# Nanobody substitutions against a bacterial thioredoxin family protein

An arginine projects from a helix of the target, a bacterial thioredoxin family protein, beside the exposed edge of a strand. The starting nanobody spans both helix and strand. All structures and outcomes here are computed, so every statement about binding is a forecast rather than a measurement.

Target: MQFIVYTKKGDAMTMAIVGQIRSLLSGKGLTAQVQLVDDPNLLAMNGIESTPTVVLDGMPICQGYIPSRTELERAVDRQIKALASRDHDKEESSSLYGQNRRR

Starting nanobody: QVQLVESGGGLVQAGGSLRLSCAASGSTSNIAYMGWYRQAPGKQRELVAVIASDGATNYADSVEGRSTISSDNAKNTVYLQLSSLKPEDTAVYYCNADVFVSRSSGILDPYWGQGTQVTVSS

A model of the two together, with the target as the first chain:
Amino acid sequence: MQFIVYTKKGDAMTMAIVGQIRSLLSGKGLTAQVQLVDDPNLLAMNGIESTPTVVLDGMPICQGYIPSRTELERAVDRQIKALASRDHDKEESSSLYGQNRRR
Amino acid sequence: QVQLVESGGGLVQAGGSLRLSCAASGSTSNIAYMGWYRQAPGKQRELVAVIASDGATNYADSVEGRSTISSDNAKNTVYLQLSSLKPEDTAVYYCNADVFVSRSSGILDPYWGQGTQVTVSS
């Protein structure tokens, strides 16, 4: 599980996003990598038009606003469920060919 | 390669105040954020407050208006002032530093202190 937080340097409100992520993960007994991106050139290269933008495993949670605790928690819960469903589907369905064949 | 040492915990009566200190040493130039977390018995660790290297701050709702996080950059030390303490503030308080592995990657490695006990009696 990986979070990417796109932000501006020195933005106090967006800096708390990392702390909220760590608090949520601790409460669920999970770990994740957190990456902070505040270089304007990297924001442009990644197509980030507004900050903050929070991405979980390639899926945007929010774009251009600070996510609520509830939004972060829903995104984490959905990703946990998606990962569990993926593992279950791979076990019961074809495994040899199954990379990127279905959504 | 960051070491964190907490101090200032102890026993205090409800309504009282306490100041916690966290001194960072080692390779401190890449610290992005420092923060305080707390863990009550049988519960998970929760965020209390965070401060960035440029002085920007944020607080958990549970302590907003009753806490102040500040830094002394010359000493690589972060302080948490707690006031109007309640028995439910009883916990082990941990200092955290999020350190860039490299600034170009943006990947953060968390470092933790050993914790300092705060006990609030009624």

Numbering runs sequentially along each chain, without an antibody scheme. The arginine is target R22, which meets binder Y37, D98 and P110. The binder's CDR2 loop lies near target A12, M15 and A16, while CDR3 follows the strand from Q33 to L36. Each design is built on the current lead, initially the starting nanobody, and compared with it.

## F100->L

Would one anticipate the F100->L design to bind less well than the current lead?

Prediction: No, comparable binding is anticipated. In CDR3, F100 rests against target L36, whereas the smaller leucine finds no lasting contact. That hydrophobic touch seems to contribute little. F100 stays.

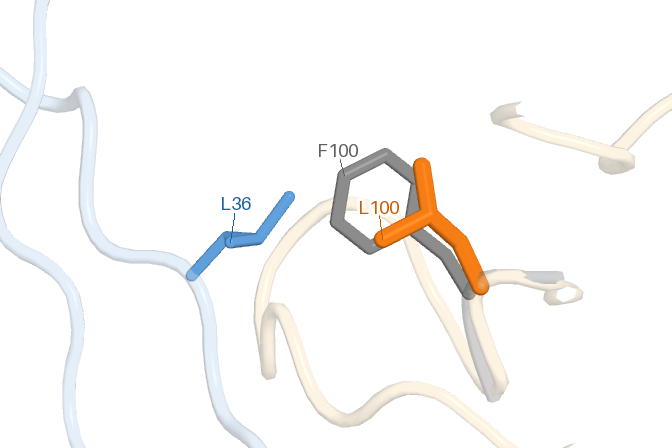
F100->L near target L36, with the old side chain gray, the new one orange and target residues blue. These views use one predicted model apiece and draw its polar contacts as dashes; the text follows the consensus of the predictions, so the two can differ.

## D98->P

What's the verdict on D98->P?

Prediction: Unfavorable, with much weaker binding expected. D98 in CDR3 forms a salt bridge with target R22; with proline, the nanobody cannot be placed reliably on the target. Losing the charge and constraining the backbone may both matter. D98 stays.

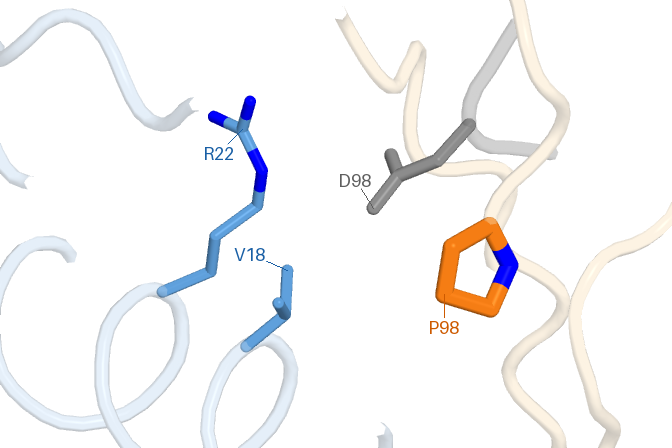
D98->P with target V18 and R22.

## N58->W

Should I expect N58->W to boost binding?

Prediction: Yes, a boost is likely. Both side chains at this CDR2 position lie against target A16. Tryptophan's broad ring probably buries more of the nonpolar helix surface that the small alanine leaves accessible. This design becomes the current lead.

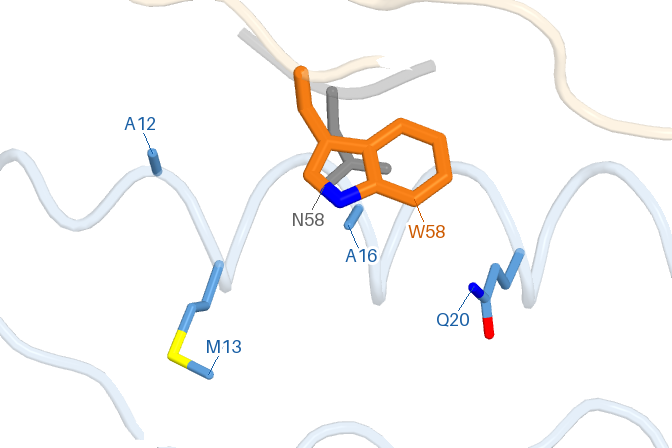
N58->W with target A12, M13, A16 and Q20.

## T57->V

In what direction, if any, would T57->V move binding?

Prediction: No direction; it should stay put. T57 in CDR2 only grazes target A12 and M15, and valine grazes just A12. Trading a hydroxyl for a methyl apparently matters little at this fringe. T57 stays.

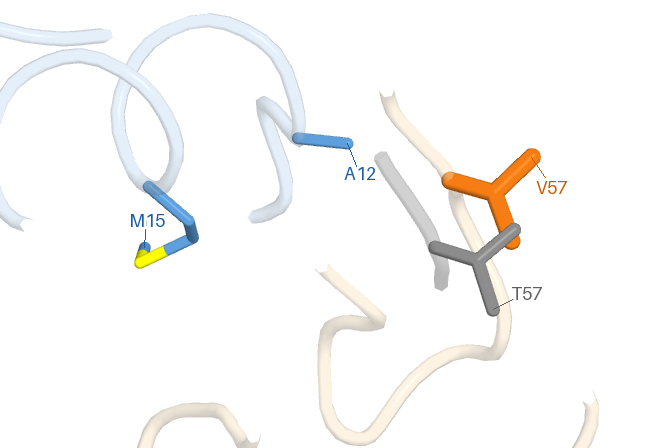
T57->V with target A12 and M15.

## D98->E

Could you give me your verdict on D98->E: a help, a hindrance, or neither?

Prediction: A large help to modelled binding. Glutamate keeps the salt bridge to target R22 and adds close contact with both R22 and V18. Binder L108 also settles against V18. The extra methylene plausibly lets the acid reach its partner while filling space along the helix. E98 joins W58 in the current lead.

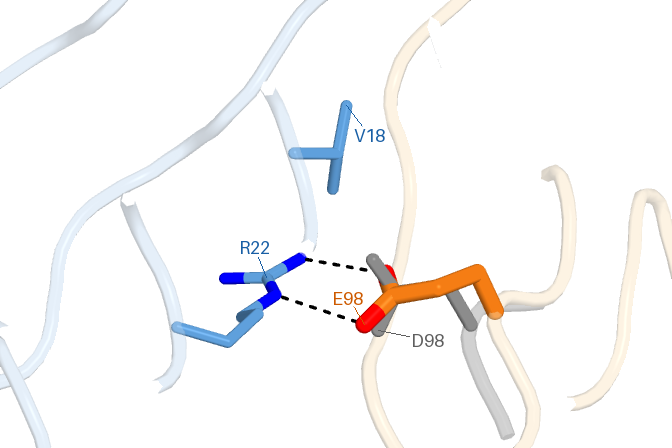
D98->E with target V18 and R22.

## D109->N

Would one anticipate weaker binding from D109->N?

Prediction: No, similar binding is anticipated. Either residue at this CDR3 position merely brushes target R22. The acid forms no salt bridge, which may be why its charge is dispensable. D109 stays.

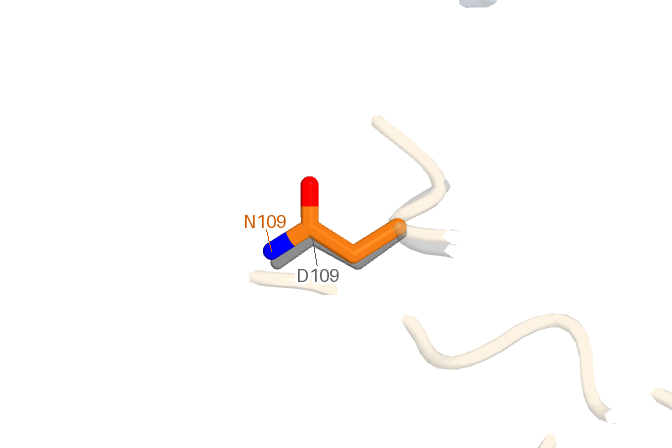
D109->N, with no target residue close enough to draw.

## P110->L

What's the verdict on P110->L?

Prediction: Unfavorable, with weaker binding expected. Leucine still meets target R22, as the CDR3 proline does, but binder Y37 and W112 lose their contacts with it. The compact, rigid proline may let these neighbors gather around the arginine. P110 stays.

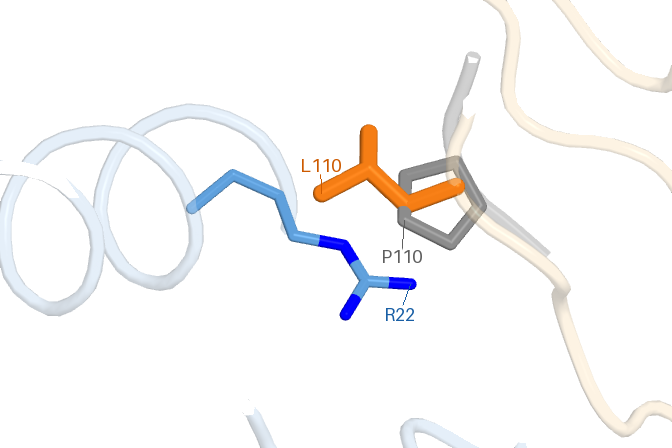
P110->L with target R22.

## A52->Q

Should I expect A52->Q to strengthen binding?

Prediction: No, expect essentially no change. Alanine and glutamine both touch target M15 from CDR2. The longer, flexible side chain seems to be accommodated without adding anything useful. A52 stays.

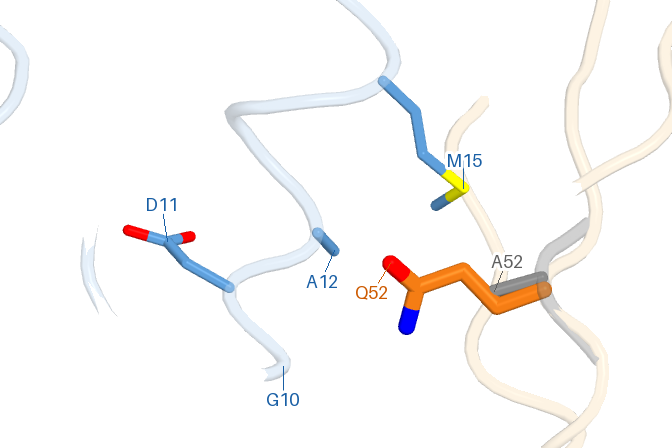
A52->Q with target G10, D11, A12 and M15.

## G106->P

Which way, if any, would G106->P move binding?

Prediction: Neither way; it should hold level. Proline preserves the hydrogen bond between this CDR3 backbone and that of target L36, and adds contact with target Q35 and V37.

Elsewhere, binder Y33 gains hydrogen bonds to the target backbone at M15 and G19, and binder Q44 meets G27. However, binder S105 loses its bond to Q35, V50 leaves M15, and E98 fits less closely against R22. Gains and losses may cancel. G106 stays.

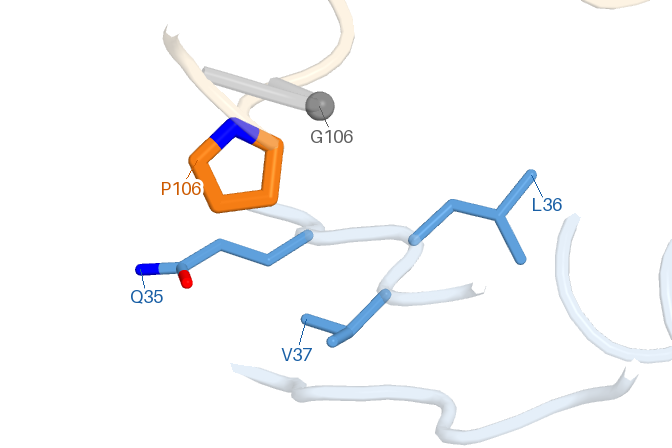
G106->P with target Q35, L36 and V37.

## I107->V

Is I107->V a help, a hindrance, or neither?

Prediction: Neither, really, for modelled binding. Both branched side chains lie across target Q33 and Q35, so isoleucine's extra carbon appears unnecessary at this CDR3 position. I107 stays.

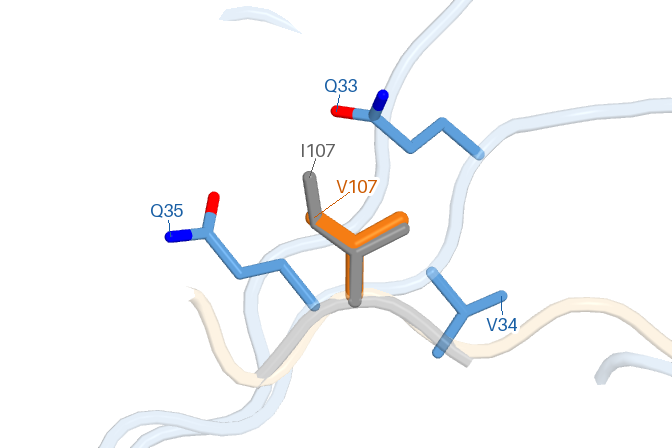
I107->V with target Q33, V34 and Q35.

## G106->L

Would one anticipate the G106->L design to bind less well?

Prediction: No, comparable binding is anticipated. Leucine retains glycine's backbone bond to target L36 and also leans against that residue. Meanwhile, binder F100 loses contact with L36, and binder L108 with V18. As with proline, new contacts seem only to replace old ones. G106 stays.

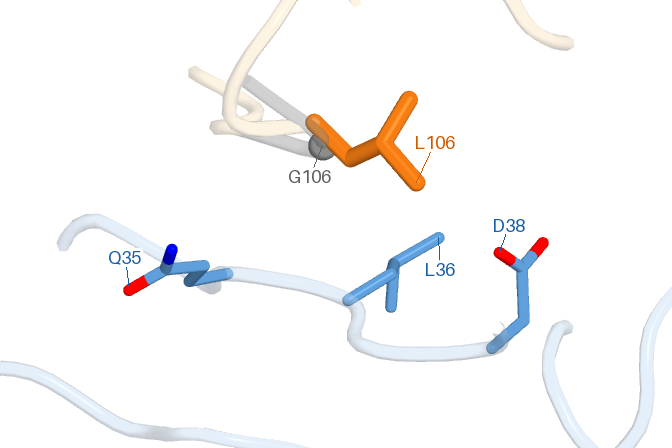
G106->L with target Q35, L36 and D38.

## A52->W

What's the verdict on A52->W?

Prediction: Strongly unfavorable, with far weaker binding expected. Tryptophan touches target M15 just as alanine does, so the contacts do not explain the drop. Since glutamine is tolerated, the rigid bulk of the ring may be the difficulty. A52 stays.

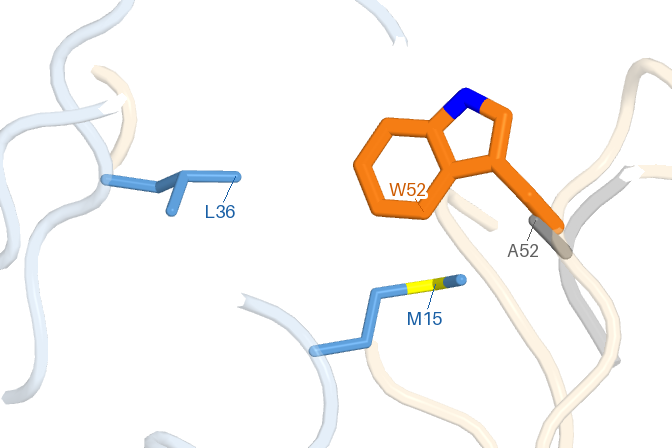
A52->W with target M15 and L36.

## L108->F

Should I expect L108->F to boost binding?

Prediction: No, expect a decline. L108 in CDR3 nestles against target V18 and L36, and its backbone hydrogen-bonds to R22 and to the backbone of V34. Phenylalanine keeps most of this and adds side-chain contact with V34, but loses the R22 bond.

Binder D109 gains a hydrogen bond to Q33, while binder Y33 parts from V18 and F100 from L36. The ring may crowd its neighbors between helix and strand. L108 stays.

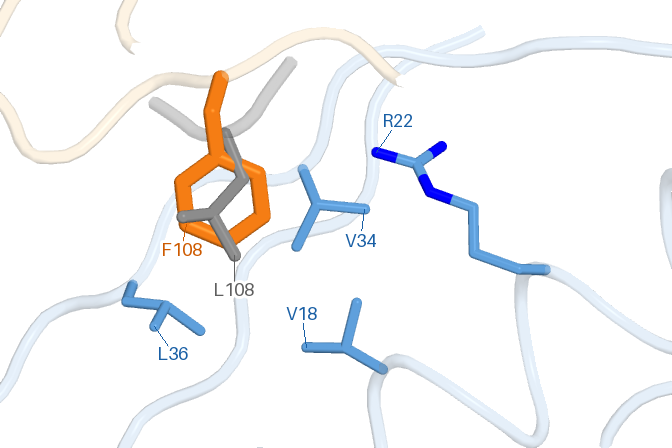
L108->F with target V18, R22, V34 and L36.

## D54->N

In what direction, if any, would D54->N shift binding?

Prediction: None; it should stay about the same. D54 in CDR2 has no consistent partner, whereas asparagine touches target G10 and hydrogen-bonds to its backbone.

Binder Y33, Q44 and W58 gain contacts with target M15, G27 and A12, respectively. Against that, binder V50 leaves M15, and E98 and W112 lose close packing with R22, perhaps offsetting the gains. D54 stays.

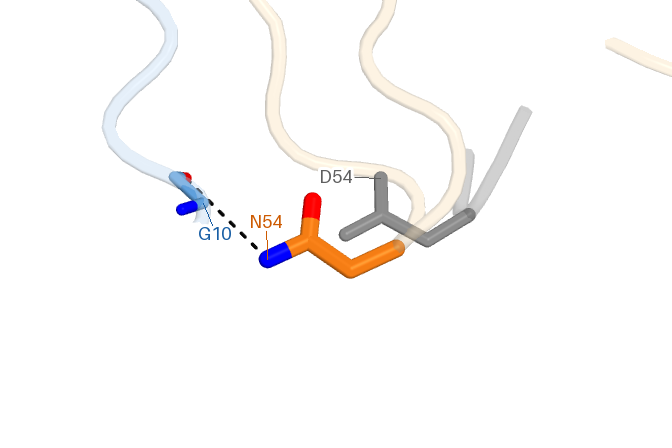
D54->N with target G10.

## S105->P

Could you call S105->P a help, a hindrance, or neither?

Prediction: Neither; expected binding is about unchanged. This CDR3 residue hydrogen-bonds to target Q35 through its backbone, and proline does likewise, suggesting that the serine hydroxyl is not needed. S105 stays.

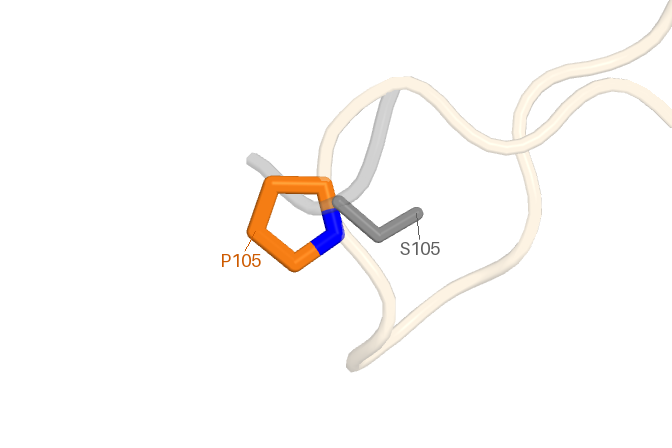
S105->P, with no target residue near enough to show.

## T57->K

Would one anticipate poorer binding with T57->K?

Prediction: No, much the same binding is anticipated. Lysine, like threonine, only skims target A12 and M15, and its charge finds no partner. Together with the valine result, this suggests a peripheral position. T57 stays.

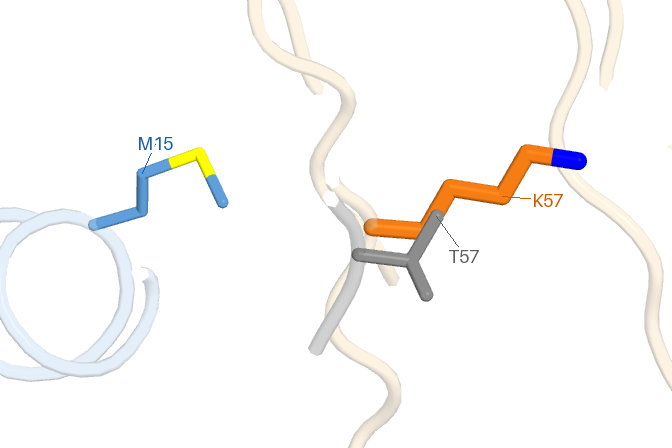
T57->K with target M15.

## A56->S

What's the verdict on A56->S?

Prediction: Favorable; modelled binding improves. In the current lead, this CDR2 alanine makes only glancing contact with target A12 and M15. Serine hydrogen-bonds to the backbone of A12, probably a useful anchor for very little added bulk.

Binder Y33 also bonds to the backbone of G19, Q44 meets G27, and L47 meets Q20, while V50 leaves M15 and L108 leaves L36. This wider adjustment may contribute. The design becomes the current lead.

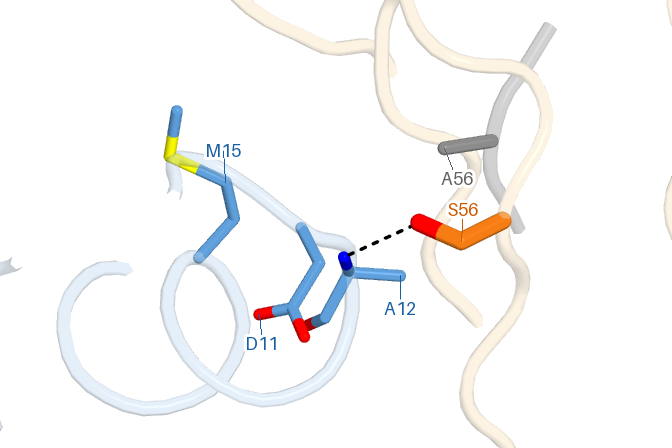
A56->S with target D11, A12 and M15.

## The resulting nanobody

The best design combines N58->W, D98->E and A56->S. It is predicted to bind far better than the starting nanobody, with a confidently modelled interface.

Final sequence: QVQLVESGGGLVQAGGSLRLSCAASGSTSNIAYMGWYRQAPGKQRELVAVIASDGSTWYADSVEGRSTISSDNAKNTVYLQLSSLKPEDTAVYYCNAEVFVSRSSGILDPYWGQGTQVTVSS

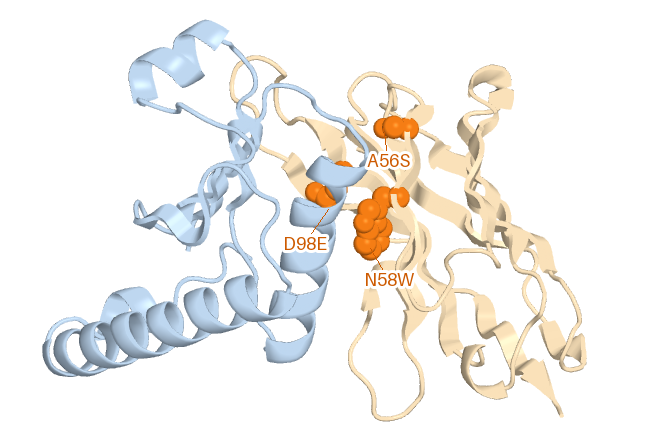
The whole final complex, with the target pale blue, the binder pale orange and the side chains that differ from the start as orange spheres.

## What this target wants from a binder

Around target R22, the predictions favor an acid with reach: binder E98 makes the salt bridge and also covers V18. They favor keeping P110 beside the arginine, where framework Y37 also sits.

Near target A12, M13 and A16, they favor a broad aromatic at binder position 58 and a small hydrogen-bonding side chain at 56. Binder Y33 and L47 cover more of the same helix.

Along the target strand, the modelled grip runs largely through the backbone of binder S105, G106 and L108. The side chains tried at 105 to 107 make little predicted difference, but leucine is preferred to phenylalanine at 108.

The predictions argue against proline at 98, tryptophan at 52 and leucine at 110. The substitutions tried at 54, 57, 100 and 109 offer no expected gain. Overall, the predictions favor new contacts that leave the cluster around target R22 intact.